Designing a nanobody against a bacterial DUF4180 protein

The target is a bacterial protein containing the DUF4180 domain. Its site is a mostly helical surface where acidic side chains lie near a group of tyrosines. The binder is a nanobody (VHH) of 118 residues. Every structure and binding effect described here is a computational prediction, not a measurement.

Target sequence: MEIIEHSLKGIKVAEVISNEIIIQNLEDAIDLMGNIYYQGFDKLILYQKNITADFFDLKTKLAGDILQKFAQYQLPLIIIGDFSIYSSKSLNDFIYESNQGRQVRFQSSLNEALNVL

Starting nanobody: EVQLQESGGGLVQAGGSLRLSCAASGSTFSDFVSGWYRQAPGKQREVVAVILRNGSTNYVDSVKGRFTISRDNAKNTVYLQMNSLKPEDTAVYYCNVLVRGSTFKLEWGKGTLVTVSS

The two are predicted to dock like this:
């Protein structure tokens, strides 16, 4: 796992780069948040491919549990990926509603992710 | 609650090596995010090396290839192997650990002095 730092408008943003699943479960997410906090980052960018598919199945409740922890630890999150591949109405509604706020956002590219910081 | 005890600091000539140890005691801690910071006289404290729960490591650029962080979970101890030491590595070295609770909290050791003479 590598971390690329983006320094924008006086904030430090961590972009996590990996060929592997970084978040399999809630404990992995908390560990990543702790690493980002330890290194002094203010926001986190993750790629869809680095998150277990169970996150995107709302019946597992994994997304709710993980995002509640991001809110608890006050760490805004951007997830980059292709979300058009999902047919679940509940997931699509969740993504739409999340994108109206600032705690978690779903973006299609790094450039878009950096523009909504 | 966790308490941290550093050891292994001292005086060494440039080009030499030292190994720092940080032993943790307490009932709640063994394999969390931990690492080493240093503070040179008149400078801000800076991160040196980090080790994650899964064993992945990160280093500040100035020590890459010379310093190695490692952890022994059975001994609840984190190490910093410092090779090819330079005078600019002179600092008080602090270990710390990230404790999880309702918030994140860093617990710090008292520090150990490393002096590198030319």
């Amino acid at each position: 796992m590598e971390i690329i730092e983006h320094s924008l408008k006086g904030i430090k943003v961590a972009e996590v780069i990996s060929n592997e699943i970084i978040i399999q479960n809630l404990e992995d997410a908390i560990d990543l948040m702790g690493n980002i906090y330890y290194q002094g980052f203010d926001k986190l960018i993750l790629y869809q491919k680095n998150i277990t598919a169970d996150f995107f199945d709302l019946k597992t409740k994994l997304a709710g549990d993980i995002l509640q922890k991001f809110a608890q630890y006050q760490l805004p999150l951007i997830i980059i990926g292709d979300f058009s591949i999902y047919s679940s109405k509940s997931l699509n509604d969740f993504i739409y509603e999340s994108n109206q706020g600032r705690q978690v956002r779903f973006q299609s590219s790094l450039n878009e992710a950096l523009n909504v910081l | 609650e966790v308490q941290l005890q550093e050891s292994g600091g001292g005086l060494v000539q440039a080009g030499g090596s030292l190994r720092l140890s940080c032993a943790a005691s307490g009932s709640t801690f063994s394999d969390f995010v931990s690492g080493w910071y240093r503070q040179a006289p008149g400078k801000q404290r800076e991160v040196v090396a980090v080790i994650l729960r899964n064993g992945s490591t990160n280093y500040v650029d100035s020590v890459k290839g010379r310093f190695t962080i490692s952890r022994d979970n059975a001994k609840n101890t984190v190490y910093l192997q410092m090779n090819s030491l330079k005078p600019e590595d002179t600092a008080v070295y602090y270990c710390n650990v990230l404790v999880r609770g309702s918030t994140f909290k860093l617990e710090w050791g008292k520090g150990t002095l490393v002096t590198v003479s030319s």

Residues are numbered sequentially along each chain, not by an antibody scheme. Each candidate is built from the current lead, initially the starting nanobody, and compared with it. All replacements are in the binder.

1. In CDR3, F104 rests against target M33, G34, Y37 and Y73, and L106 against target Y38. Is complex formation favoured or disfavoured by F104I with L106F? It is predicted to be strongly disfavoured, so the starting nanobody remains the lead. The model gives no reliable placement for this candidate. Isoleucine probably cannot cover the surface that the flat phenyl ring does, though the extra bulk at 106 may also contribute.

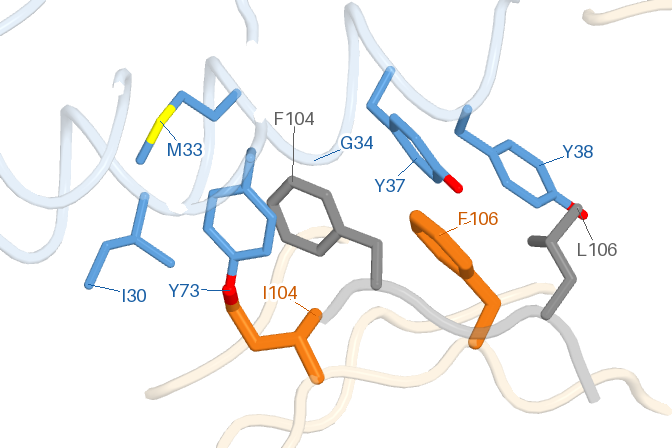
F104I and L106F near target M33, G34, Y37, Y38 and Y73, with old side chains in gray, new ones in orange and target residues in blue. These views use one predicted model apiece and draw its polar contacts as dashes; the text counts only contacts that most of the models share.

2. R53 in CDR2 forms a salt bridge with target D31, while L98 in CDR3 lies on target G34 and Y37. Is it true that R53K with L98E would impair recognition? True: predicted recognition is severely impaired, and the pair is dropped. No dependable complex emerges. Lysine keeps the positive charge, so the likelier culprit is glutamate, which brings a negative charge to a nonpolar contact on an already acidic helix.

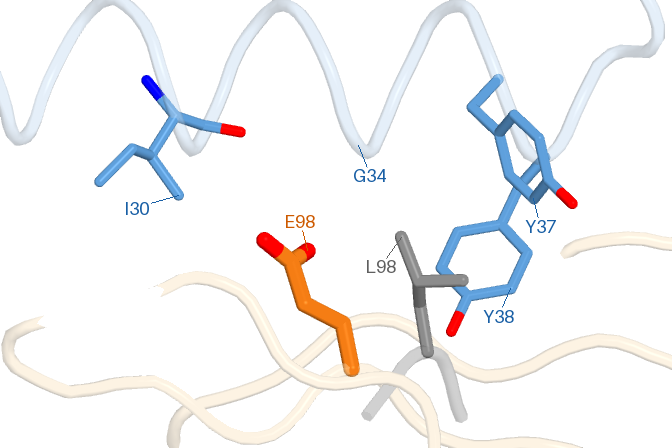
L98E beside target I30, G34, Y37 and Y38.

3. CDR3 residue R100 forms salt bridges with target E27 and D31 and leans on I30, while binder L98 and F104 share the patch around target G34 and Y37. Are L98H, R100H and F104Y together likely to strengthen binding? No, they are predicted to weaken it, and the lead stands. The binding geometry becomes uncertain. Histidine, short and mostly uncharged, is probably a poor substitute for arginine, and the other replacements add polarity to a hydrophobic contact.

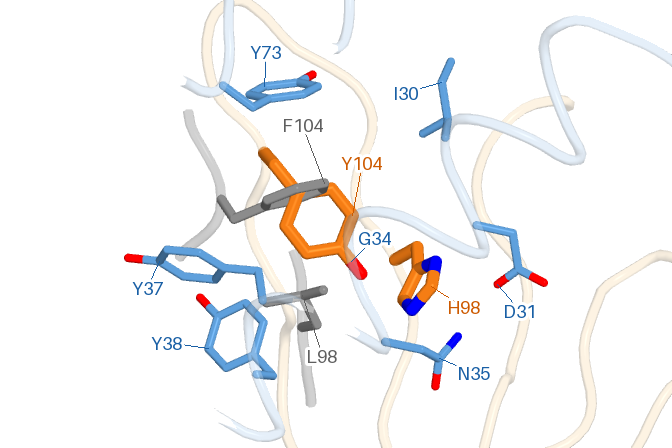
F104Y and L98H among target I30, G34, Y37, Y38 and Y73.

4. N58 in CDR2 has no persistent contact with the target, whereas binder F104 spans target M33, G34, Y37 and Y73. What consequence do N58Y and F104G have for binding? Predicted binding becomes much weaker, and neither is kept. The model cannot settle on a bound arrangement. Glycine removes the whole side chain at 104 and loosens the loop, a plausible cause, although N58Y is not tested separately.

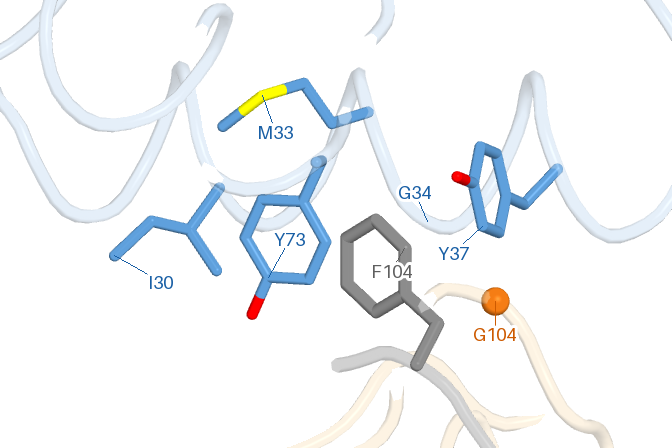
F104G facing target I30, M33, G34, Y37 and Y73.

5. Binder R53 pairs with target D31, and T103 in CDR3 only grazes target Y73. Is R53V with T103N favourable or unfavourable for binding? It is computed to be unfavourable, leaving the lead unchanged. The candidate has no trustworthy docked structure. Valine cannot form a salt bridge, which probably matters more than altering the marginal contact at 103.

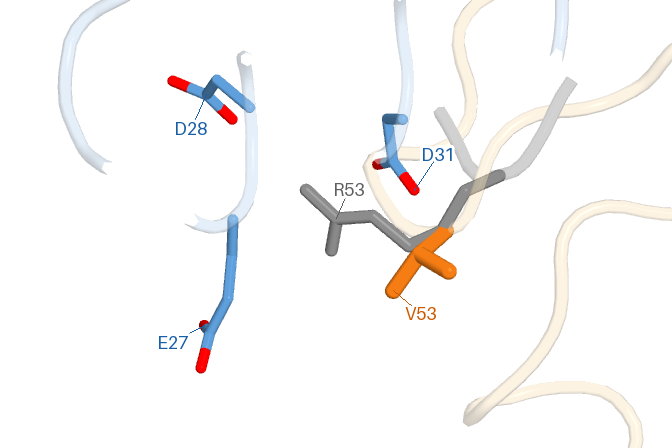
R53V near target E27, D28 and D31.

6. Binder T103 sits at the edge of target Y73, next to binder F104 in its patch of M33, G34, Y37 and Y73. Is the T103L, F104W variant affinity-enhancing, affinity-reducing or neutral? It is predicted to be affinity-reducing and is set aside. Its position on the target is unresolved. Tryptophan may be too large here. Candidates with an aromatic replacement at 104 lose less than those with isoleucine or glycine, but their accompanying replacements differ too.

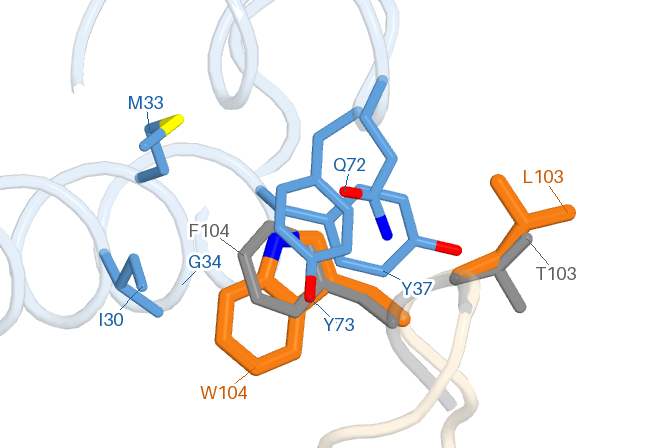
F104W and T103L alongside target M33, G34, Y37, Q72 and Y73.

7. The backbone of G35 in CDR1 forms a hydrogen bond with target Y38, and V50 in CDR2 presses on the same tyrosine. Do G35M and V50L favour or disfavour complex formation? They heavily disfavour it in the prediction, so the lead holds. No convincing binding mode appears. Having no side chain, glycine presumably leaves room for Y38 to approach the backbone, and methionine would fill that space.

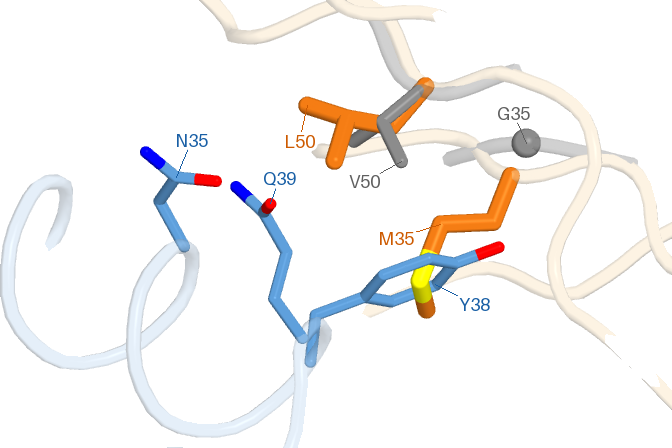
V50L and G35M, overlaid on the lead's pose, with target N35, Y38 and Q39.

8. In CDR3, S102 makes a backbone hydrogen bond to target Q72, and T103 brushes target Y73. Is it true that S102P with T103R would impair recognition? Not true: predicted recognition improves, and this candidate becomes the current lead. P102 keeps the backbone bond and R103 still hardly reaches Y73, while binder G101 loses its bond to Q72. These contacts do not explain the gain. Proline may stiffen the loop in a useful shape, or arginine may suit the target's overall negative charge.

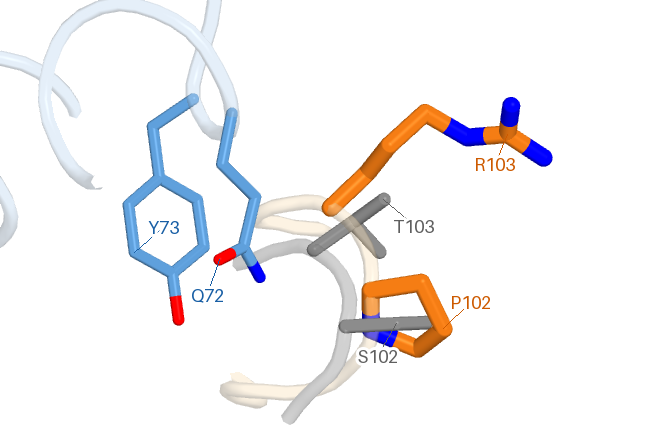
S102P and T103R next to target Q72 and Y73.

9. In the current lead, CDR2 residue L52 touches target N35, binder R53 pairs with target D31, and binder L98 meets target G34, Y37 and Y38. Are L52Y, R53S and L98F likely to strengthen binding? No, they are expected to weaken it greatly, and all are discarded. The complex cannot be modelled with confidence. Serine gives up the charge at 53, and the new rings may crowd the target helix.

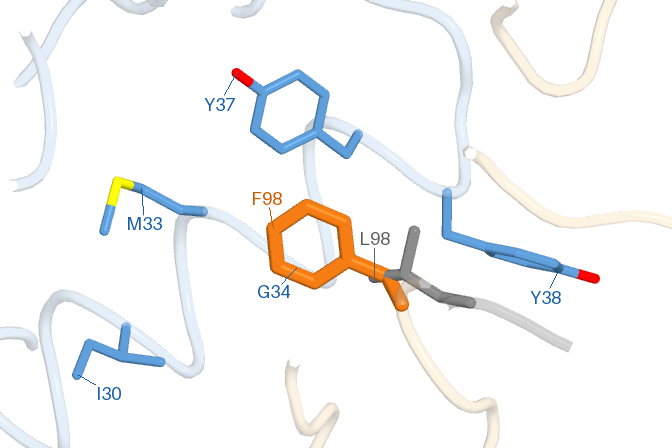
L98F against target I30, M33, G34, Y37 and Y38.

10. Binder G35 and G101 make backbone hydrogen bonds to target Y38 and Y73 respectively, and binder L106 lies against Y38. What do G35L, G101L and L106I do to binding? Modelled binding becomes far weaker, and the current lead stays. Again there is no reliable placement. Leucine at 35 probably obstructs Y38, as suggested for methionine, and losing glycine at 101 may strain the CDR3 turn.

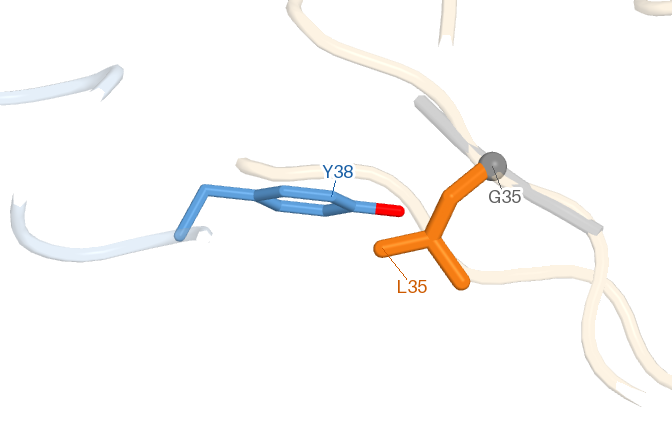
G35L, superimposed on the current lead's pose, beside target Y38.

11. N96 in CDR3 both packs against target Y38 and hydrogen-bonds to it, with binder L106 also touching that ring. Is N96L with L106I favourable or unfavourable? It is highly unfavourable for predicted binding and is not adopted. L96 still touches Y38 but cannot make the hydrogen bond, and I106 moves to target Y37. Binder V33 leaves Y38 and gains target D31, while binder V47 and V50 pick up target Q39 and N35 respectively. This rearrangement suggests that the polar contact helps hold the interface in register.

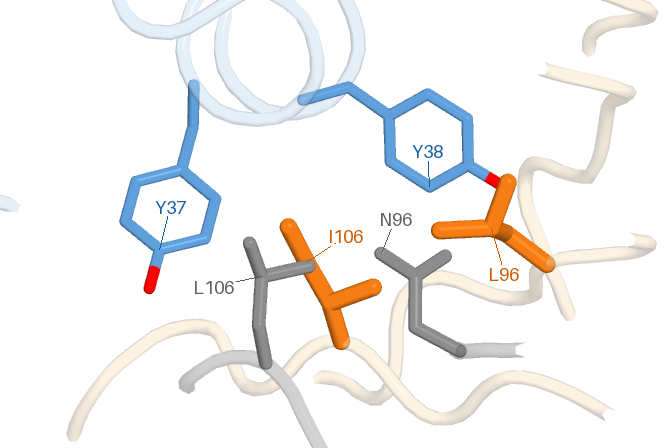
L106I and N96L with target Y37 and Y38.

12. V33 in CDR1 contacts target N35 and Y38, binder N58 has no lasting partner, and binder L106 contacts target Y38. Do V33L, N58Q and L106I enhance affinity, reduce it or leave it alone? They enhance predicted affinity, giving a new lead. L33 keeps the same partners, Q58 just reaches target Q39, and I106 covers both target Y37 and Y38, although binder L52 loosens from N35. Fuller packing around the tyrosines may be responsible, but no single replacement can be credited. The result also points to N96L as the likelier problem in candidate 11.

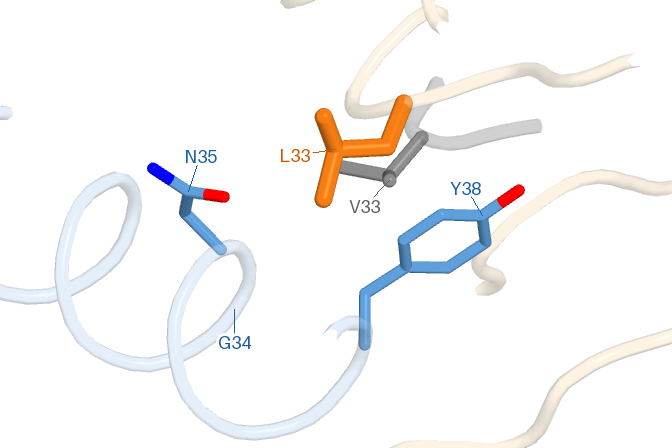
V33L near target G34, N35 and Y38.

13. Binder L33 lies on target N35 and Y38, binder V50 on Y38, and the binder P102 backbone bonds to target Q72. Is complex formation favoured or disfavoured by L33M, V50L and P102Q? It is computed to be disfavoured, so the current lead is retained. M33 additionally reaches target D31 and G34, L50 adds Q39, binder L98 gains Y38, and Q102 keeps the backbone bond. The wider contact does not account for the decline; the greater flexibility of methionine and glutamine might.

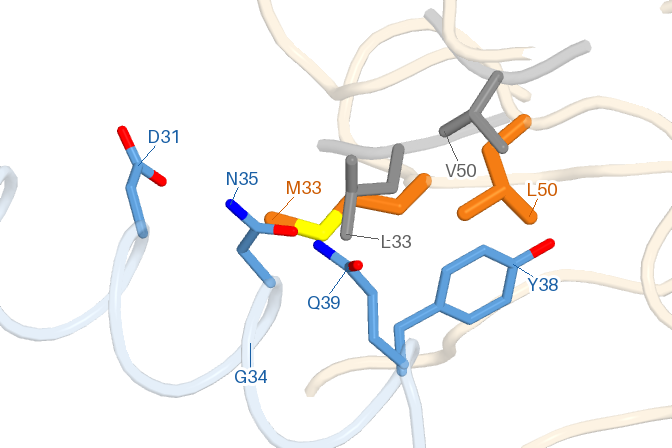
L33M and V50L among target D31, G34, N35, Y38 and Q39.

14. Binder N96 hydrogen-bonds to target Y38, and binder I106 spans target Y37 and Y38. Is it true that N96W with I106W would impair recognition? True, predicted recognition is impaired, and both are rejected. The tryptophans keep the packing partners, but the bond from 96 disappears, as does a backbone bond from binder F104 to target Y37. Binder V47 now touches Y38, and binder Q58 bonds to target N35 and Y38. The large rings seem to shift the fit without making up for the asparagine.

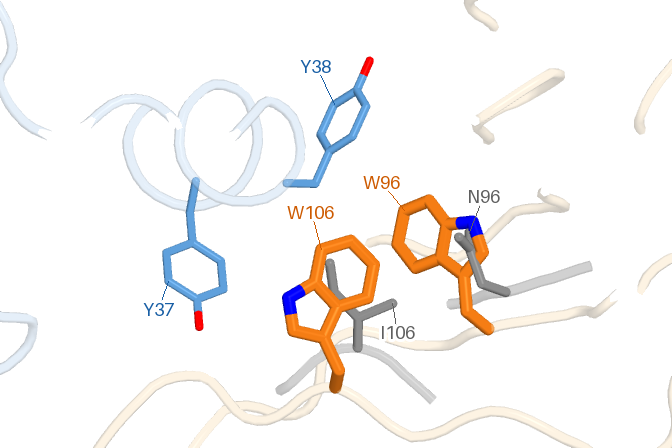
I106W and N96W against target Y37 and Y38.

15. Binder L33 and V50 both flank target Y38, with L33 also touching target N35. Are L33R and V50P likely to strengthen binding? No, a large loss is predicted, and the current lead continues. The model finds no credible complex. Proline probably disrupts the beta strand at 50, and arginine would put a charge into the packing around Y38.

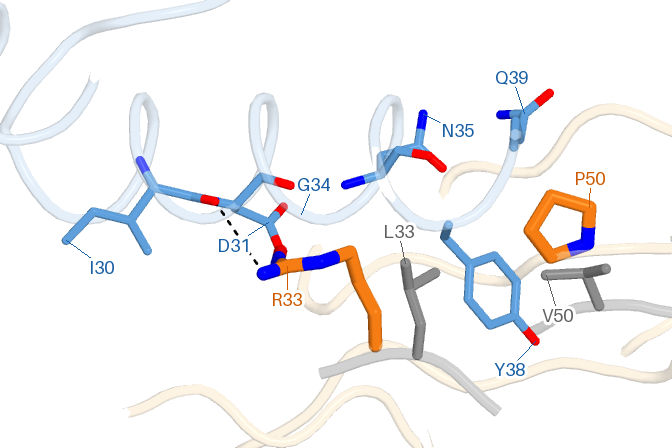
L33R and V50P near target D31, G34, N35, Y38 and Q39.

16. Binder L52 now only skims target N35, and V99 in CDR3 makes no consistent target contact. What consequence do L52T and V99I have for binding? Predicted binding becomes stronger, and this candidate takes the lead. T52 remains peripheral and I99 stays out of contact. Elsewhere, the binder's framework Y37 gains a hydrogen bond to the backbone of target Y38, binder V50 packs against target Q39, and binder Q58 hydrogen-bonds to Q39. The benefit therefore looks indirect, perhaps from a small change in how the nanobody sits.

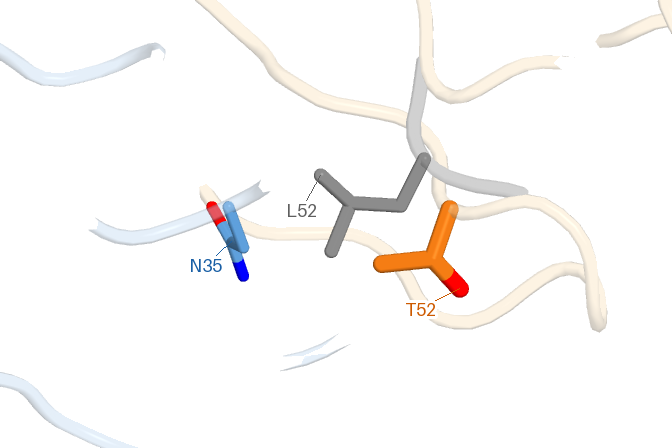
L52T beside target N35.

Candidate 16 is the best design overall, carrying V33L, L52T, N58Q, V99I, S102P, T103R and L106I. It is predicted to bind far better than the starting nanobody, with a confidently modelled interface.

Final nanobody: EVQLQESGGGLVQAGGSLRLSCAASGSTFSDFLSGWYRQAPGKQREVVAVITRNGSTQYVDSVKGRFTISRDNAKNTVYLQMNSLKPEDTAVYYCNVLIRGPRFKIEWGKGTLVTVSS

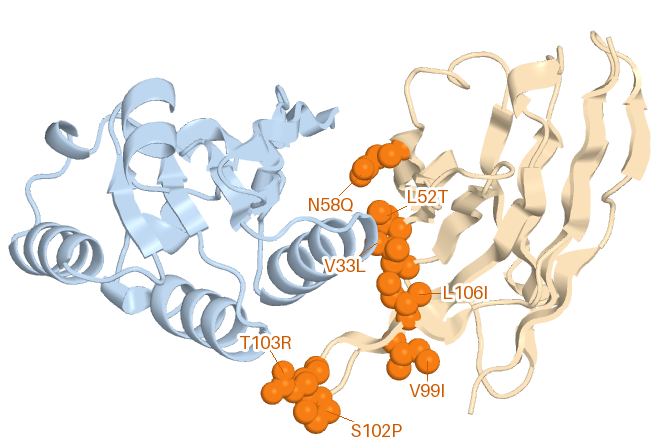
The whole final complex, with the target in pale blue, the binder in pale orange and side chains that differ from the start as orange spheres.

The predictions favour a binder that surrounds target Y38 with moderately sized nonpolar side chains, here L33, V50 and I106, along with hydrogen bonds from binder N96 and Y37 and the space left by binder G35. They favour leucine at 98 and phenylalanine at 104 over the patch formed by target M33, G34, Y37 and Y73, and arginines at 53 and 100 opposite target E27 and D31. At the rim, the favoured design has Q58 bonding to target Q39 and the G101 and P102 backbone bonding to target Y73 and Q72.

Because replacements always come in groups, the warnings are inferences. The predictions argue against filling the glycine at 35, giving up the asparagine at 96 or the arginines at 53 and 100, changing the ring at 104, and putting charge or extra aromatic bulk into the packed centre. The predicted gains come from conservative changes and adjustments at the edges, and more contact alone does not make a better candidate.